Reading an antibody interface with a bacterial PC4 domain protein

The starting design is an antibody Fv modelled against a bacterial transcriptional coactivator p15 (PC4) C-terminal domain-containing protein. Every structure and effect described here comes from computational prediction, not measurement.

Target: MADIKFDIVKSFGVISEGKDGWKKEVNLVSWNGRKPKLDIREWDENHEKMSKGITLTASEVAELKKILAGLDEDSFEE

Starting design: VH: QVQLVQSGAEVKKPGSSVKVSCKVSGGSINRSGTNWVRQAPGQGLEWMGRIILIPNTVNYAQKFQGRVTITADESTSTAYMELSSLRSEDTAVYYCARMDSSDSLDIWGQGTMVTVSS VL: DIQMTQSPSSLSASVGDRVTITCQASQDVDDILNWYQHKPGKAPNLLISDASKLATGVPSRFSGSGSGTHFTFTISSLQPEDIATYYCQHSELHTPATFGQGTKLEIK

In silico complex, binder last:
């Protein structure tokens, strides 16, 4: 029986820190040996446990970069 | 030897809900995906959704978004699929199937007939 | 959700014939494409994963090929026990999966 597997191929950084050593990270992750995708989720300090998260293909990242480049963070203040 | 054993056949009225169980025997539910697939009479196979506890994720087919809820109970190694607001076209055989590290459905439950009639 | 389109919808052939079924994806799915056999009264059975990898215990008369958006499933010499409906499926972790509509195979 082959379990679902993952491999953190590259780490890009931590965008926030949570409780008990958990961190919201941006990584390049390969799931089941497939082509790596950008992955945004919380991980425990040993990368053994994880939260729900989002995966993005290279093309989705390209579109997200355009959207974020146009984002005005002042719009969060109301 | 891993087996998926589903709950028994159900007869339901329109507008009600059904919850089908899928017990994993001889293995753990944690690091495999439990998928739900149905087949209505005269129709093809239709993927409904999947739950994986590690990594923690749930996905639903667009068609069932809002009506289907897939859950799992790790302590009993049992996954559940609940379909609400039942209609006659939801009459089908419902299967659970295990997803492996090759993203394929290699082990299937025996199927659960759900009949929706007034 | 990705659309999977099979061709033909149904097919009739003689024992010993070579049978070919195609599957087309609405977008590039690399080689992440499975084939299943489904006989009445039984659960579906995995035949092929990763477009071409034969599942354990599956007879060598079954094969698959393709990548991207166009995939082919072949039975090299049809046997009586191959009467079934055949489905392609794209399934990748973290995304919704999709079955093709199926191809019903009958023996003449």
């Amino acid at each position: 029986m082959a379990d679902i597997k993952f491999d953190i191929v590259k780490s890009f950084g931590v965008i926030s820190e949570g409780k008990d050593g958990w961190k919201k990270e941006v990584n390049l992750v390969s799931w089941n040996g497939r082509k790596p995708k950008l992955d945004i989720r919380e991980w425990d300090e040993n990368h053994e446990k994880m939260s729900k998260g989002i995966t993005l293909t290279a093309s989705e990242v390209a579109e997200l970069k355009k959207i974020l480049a146009g984002l005005d963070e002042d719009s969060f203040e109301e | 030897q891993v087996q998926l054993v589903q709950s028994g056949a159900e007869v339901k009225k329109p507008g009600s809900s059904v919850k089908v169980s899928c017990k994993v025997s001889g293995g753990s539910i944690n690091r495999s995906g439990t998928n739900w697939v149905r087949q209505a009479p005269g129709q093809g196979l239709e993927w409904m959704g999947r739950i994986i506890l590690i990594p923690n994720t749930v996905n639903y087919a667009q068609k069932f978004q809002g009506r289907v809820t897939i859950t799992a109970d790790e302590s009993t190694s049992t996954a559940y699929m609940e379909l609400s607001s039942l209609r006659s076209e939801d009459t089908a055989v419902y299967y659970c199937a295990r997803m492996d590290s090759s993203d394929s459905l290699d082990i299937w439950g025996q199927g659960t007939m759900v009949t929706v009639s007034s | 959700d990705i659309q999977m389109t099979q061709s033909p919808s149904s097919l009739s052939a003689s024992v010993g014939d070579r049978v070919t079924i195609t599957c087309q994806a609405s977008q590039d799915v690399d080689d992440i494409l499975n084939w299943y056999q489904h006989k009445p009264g039984k659960a579906p059975n995995l035949l092929i994963s990763d477009a071409s990898k034969l599942a354990t215990g599956v007879p060598s008369r079954f094969s698959g090929s393709g990548s991207g958006t166009h995939f082919t499933f072949t039975i090299s010499s049809l046997q009586p026990e191959d009467i079934a409906t055949y489905y392609c499926q794209h399934s990748e972790l973290h995304t919704p999966a999709t079955f093709g509509q199926g191809t019903k195979l009958e023996i003449k």

Numbering runs sequentially along each chain. Heavy-chain R31, I52 and S101 meet the target's N-terminus, while heavy-chain P55 and N56 lie against target W31, M50 and K52. Heavy-chain D103 and light-chain D50 form salt bridges with target R34, as light-chain E92 does with target K37. Light-chain L93 and H94 rest on target W31.

Each step mutates the best design so far, called the incumbent.

Q: Are heavy-chain G33→S and I54→L favourable for binding?

A: Yes, they are predicted to be favourable, and both are kept. In CDR-H2, I54 only grazes target I4, whereas leucine settles against target I4, F6 and M50. Position 33 stays marginal, and some neighbouring contacts are lost. Better hydrophobic packing is the likely benefit, though neither mutation is tested alone.

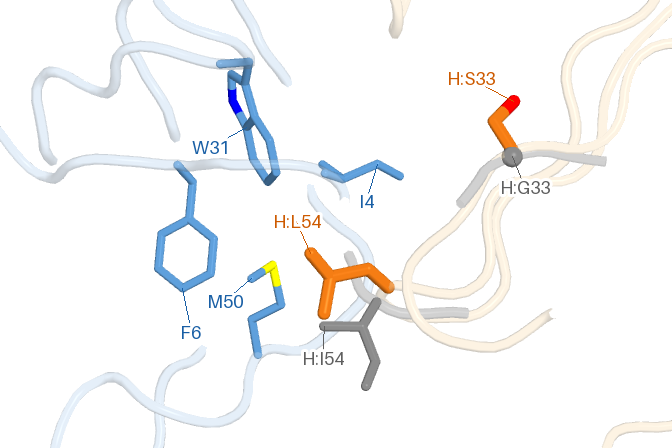
Heavy-chain G33→S and I54→L near target I4, F6, W31 and M50, with old side chains gray, new ones orange and target residues blue. Throughout, dashed lines are the polar contacts of just the one model drawn; the discussion ignores those that don't recur across predictions.

Q: Do heavy-chain D103→Q and light-chain E92→P make a better or a worse binder?

A: A far worse binder is predicted, so the incumbent stays. D103 bonds with target N32 and R34, and E92 pairs with target K37. The mutant cannot be placed reliably, so its contacts are unknown. Lost negative charge and proline's backbone constraint are plausible causes.

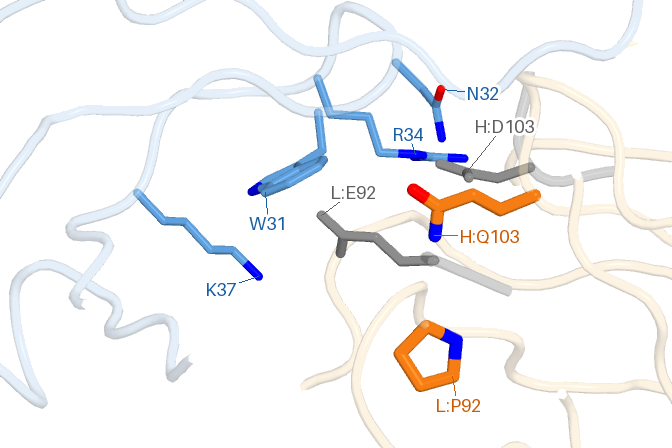
Heavy-chain D103→Q and light-chain E92→P with target W31, N32, R34 and K37.

Q: How do heavy-chain L54→I and light-chain L93→I alter recognition of the target?

A: Modelled recognition worsens, and both are dropped. Position 93 still contacts target I4 and W31, but I54 leaves target I4 and F6 and only brushes M50. Isoleucine branches closer to the backbone than leucine, which may fit this patch less well.

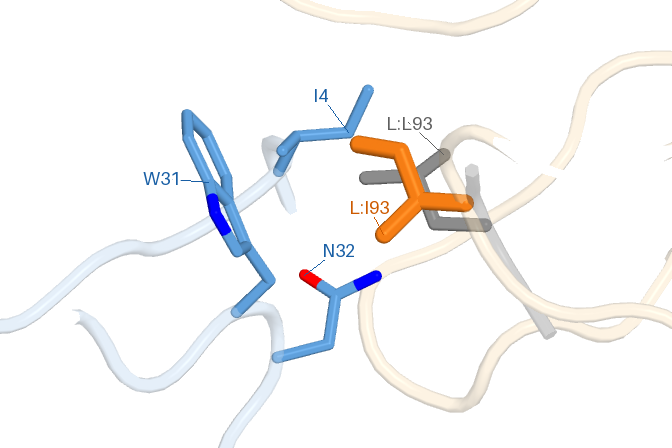
Light-chain L93→I with target I4, W31 and N32.

Q: Do light-chain D50→N and E92→D hurt binding?

A: Yes, predicted binding suffers greatly, and neither is kept. Neutral N50 trades the salt bridge to target R34 for a hydrogen bond, and the shorter D92 scarcely reaches target K37. Charge, reach or both probably matter here.

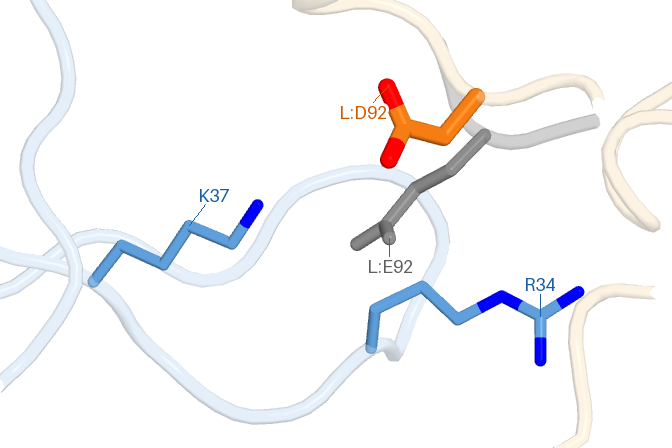
Light-chain E92→D with target R34 and K37.

Q: Could you say whether heavy-chain D100→F and light-chain H94→M are favourable?

A: They are computed to be unfavourable, so the incumbent stands. D100 barely meets target N32, whereas F100 makes a backbone hydrogen bond with it and contacts target M1. M94 keeps histidine's partners, target W31 and T55. Heavy-chain S101 gains bonds to target A2, but heavy-chain L54 loses target F6 and heavy-chain S102 its bond to target R34, which may outweigh the gains.

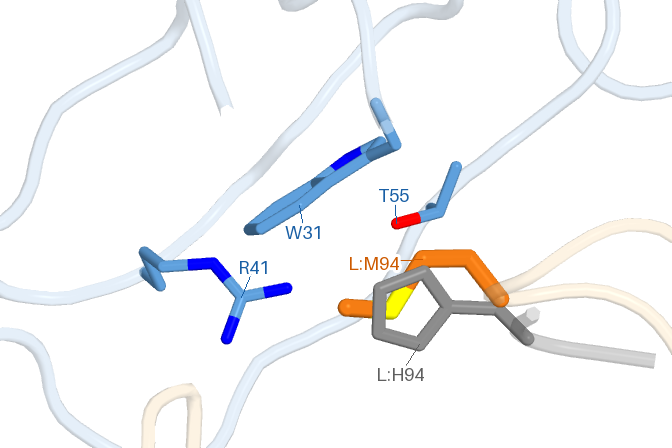
Light-chain H94→M with target W31, R41 and T55.

Q: Is the binder better or worse with light-chain L93→I and H94→F?

A: Neither; predicted binding stays comparable, and the incumbent remains. Old and new side chains alike cover target I4, W31 and T55, suggesting tolerance for similar shapes. Meanwhile, heavy-chain L54 shifts from target I4 and F6 to K49, and heavy-chain I52 picks up target I4.

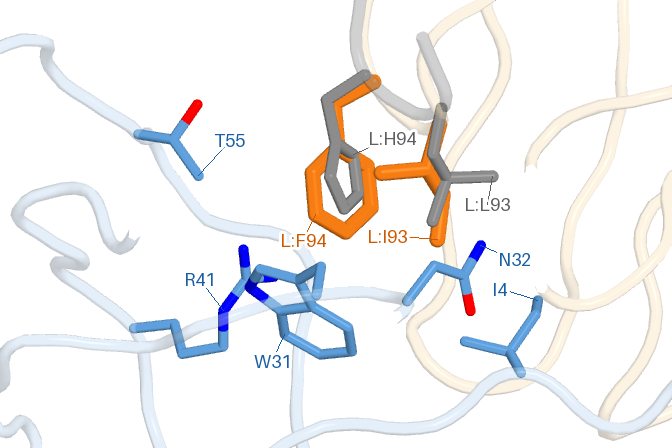
Light-chain L93→I and H94→F with target I4, W31, N32, R41 and T55.

Q: What do heavy-chain P55→A and N56→R do to recognition?

A: Predicted recognition improves, and both join the incumbent. Proline's packing along target M50, S51 and K52 gives way to alanine's light touch. N56 has no stable contact by this step, but arginine hydrogen-bonds to the target's M50 backbone and lies along S51 and K52. Its long side chain plausibly supplies the gain, although alanine may contribute.

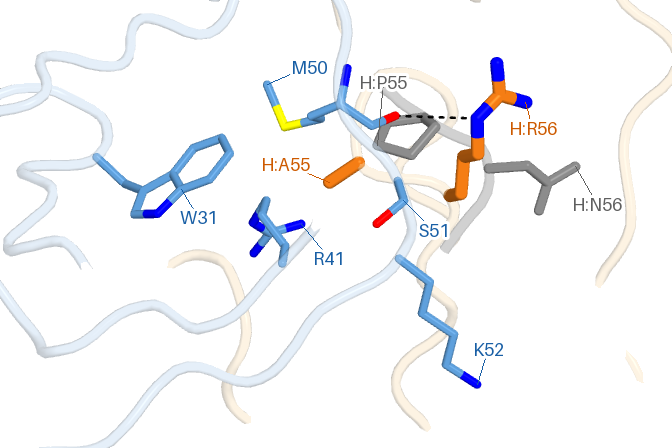
Heavy-chain P55→A and N56→R with target W31, R41, M50, S51 and K52.

Q: Is binding harmed by heavy-chain G26→K and A55→F?

A: Yes, a large loss is predicted, and both are discarded. Position 26 has no lasting target contact either way. F55 presses against target I4, W31 and M50, while heavy-chain L54 swaps target F6 for I4 and heavy-chain R56 loses target S51. The bulky ring may displace its neighbours.

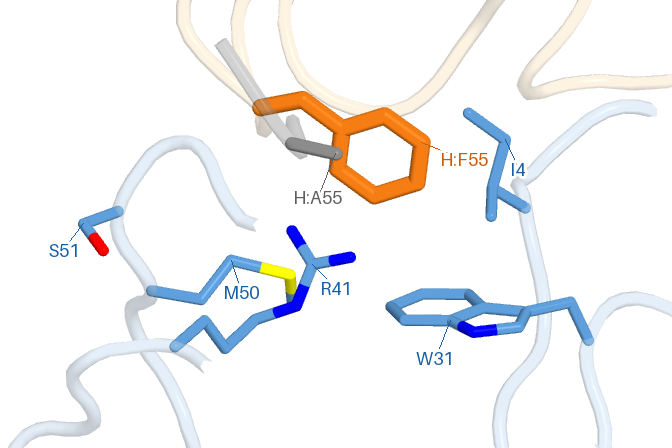
Heavy-chain A55→F with target I4, W31, R41, M50 and S51.

Q: Would you call heavy-chain R31→K and D100→N favourable?

A: They are predicted to be neutral and are not adopted. Like arginine, K31 rests on target D3 and bonds backbone to backbone with target I4, an interaction needing no particular side chain. Position 100 still only skims the target.

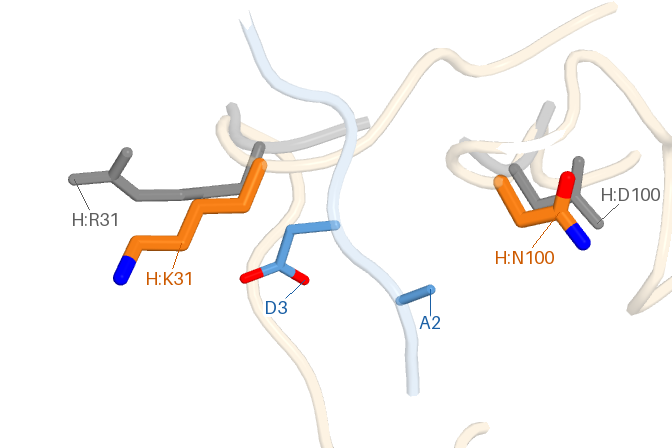
Heavy-chain R31→K and D100→N with target A2 and D3.

Q: Do heavy-chain A55→I and S101→I yield a better or a worse binder?

A: A worse one is expected, so the incumbent holds. Glancing contacts become firm: I55 meets target W31 and M50 and bonds to the K52 backbone, while I101 meets target A2, K5 and N32. However, heavy-chain R56 loses its packing against target K52, a possible cost of the added bulk.

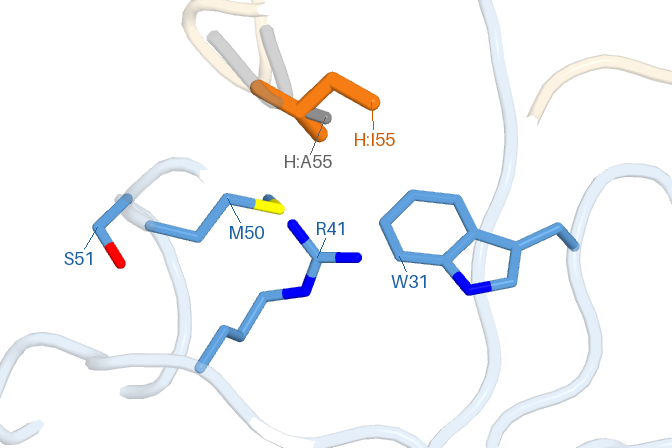
Heavy-chain A55→I with target W31, R41, M50 and S51.

Q: How does recognition respond to light-chain D30→E and H94→F?

A: Modelled recognition improves, and both are carried forward. E30 preserves a salt bridge with target K35, and F94 stays against target W31 and T55. These unchanged contacts do not explain the gain. F94 also appears in an earlier neutral pair, so it cannot take sole credit.

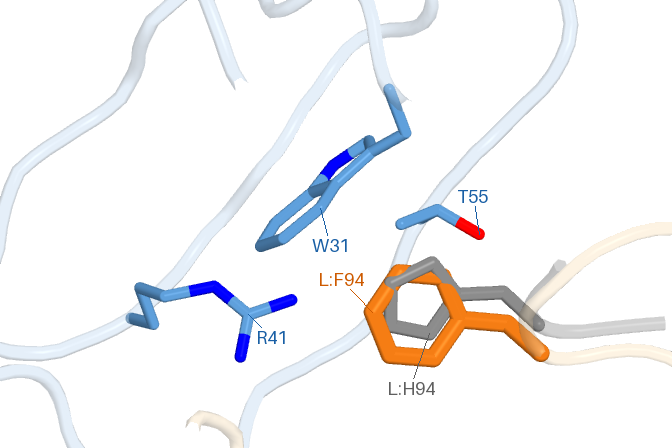
Light-chain H94→F with target W31, R41 and T55.

Q: Do heavy-chain N30→R and light-chain S91→I hurt binding?

A: No, predicted binding is essentially unchanged, and the incumbent stays. Neither position engages the target consistently before or after, which probably explains the tolerance.

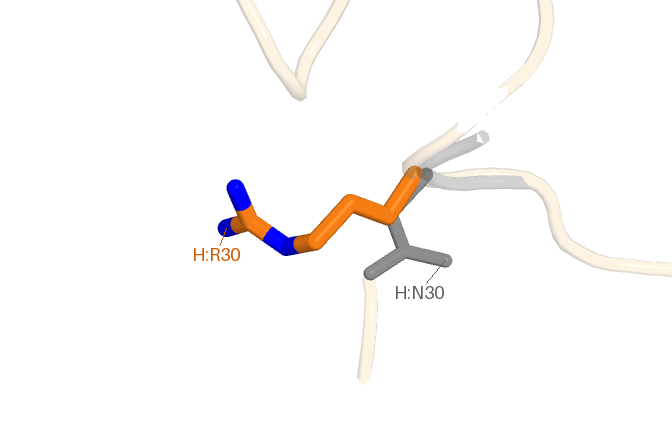
Heavy-chain N30→R, with no target residue near enough to draw.

Q: Are heavy-chain L54→I and R56→N favourable changes?

A: No, the prediction is unfavourable, and neither is retained. I54 keeps target M50 but loses I4 and F6. N56 preserves the bond to the target's M50 backbone and the K52 contact, but loses S51. Reduced packing is the likely cost.

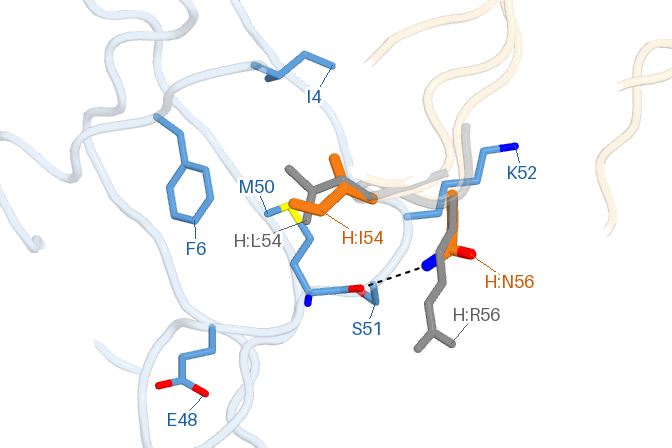
Heavy-chain L54→I and R56→N with target I4, F6, E48, M50, S51 and K52.

Q: Would heavy-chain L54→N and S101→Y give a better or a worse binder?

A: The computed binder is far worse, and both are rejected. Polar N54 gives up leucine's hydrophobic packing and only grazes target E48 and M50, while heavy-chain R56 loses its bond to the target backbone. Y101 leans on target A2 and K5 more firmly than serine, apparently without compensating.

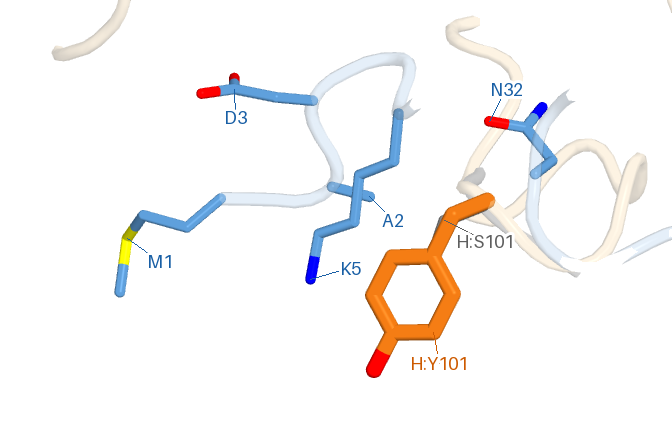
Heavy-chain S101→Y with target M1, A2, D3, K5 and N32.

Q: How do heavy-chain D106→W and light-chain L93→V affect recognition?

A: Predicted recognition is about the same, so the incumbent remains. Position 106 makes no persistent contact in either form, and V93 retains target I4 and W31 while adding N32. Elsewhere, new contacts with target D3, K5 and N32 may offset bonds lost at target R34.

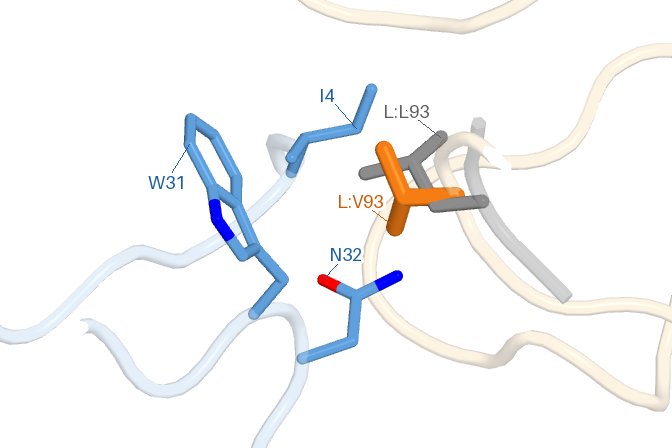
Light-chain L93→V with target I4, W31 and N32.

The best design overall carries heavy-chain G33→S, I54→L, P55→A and N56→R with light-chain D30→E and H94→F. It is predicted to bind far better than the start, with a confidently modelled interface.

Final design: VH: QVQLVQSGAEVKKPGSSVKVSCKVSGGSINRSSTNWVRQAPGQGLEWMGRIILLARTVNYAQKFQGRVTITADESTSTAYMELSSLRSEDTAVYYCARMDSSDSLDIWGQGTMVTVSS VL: DIQMTQSPSSLSASVGDRVTITCQASQDVEDILNWYQHKPGKAPNLLISDASKLATGVPSRFSGSGSGTHFTFTISSLQPEDIATYYCQHSELFTPATFGQGTKLEIK

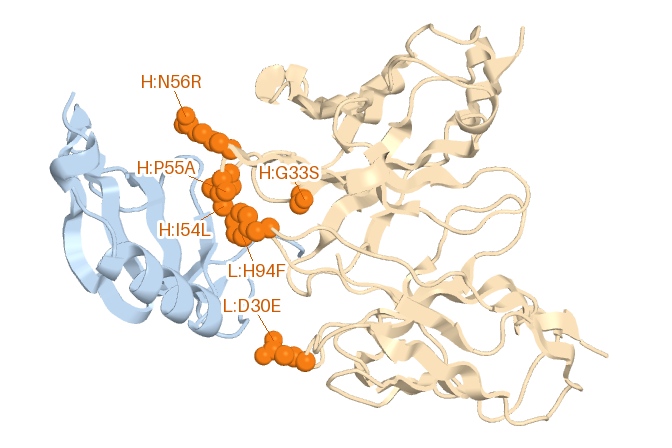
The whole final complex, with the target pale blue, the binder pale orange and side chains that differ from the start as orange spheres.

Because mutations come in pairs, individual preferences are inferences. The predictions favour acids facing the target's basic residues: heavy-chain D103 and light-chain D31 and D50 at target R34, light-chain E30 at target K35, and the long light-chain E92 at target K37. They also favour heavy-chain leucine at 54 against target I4, F6 and M50, a small residue at 55, and arginine at 56 along target M50 to K52. Beside target W31, they accept a branched aliphatic residue at light-chain 93 and an aromatic ring at 94.

The predictions argue against neutralising or shortening the salt-bridging acids, placing isoleucine or asparagine at heavy-chain 54, and adding bulk at heavy-chain 55, 100 or 101, even when that bulk creates new contacts.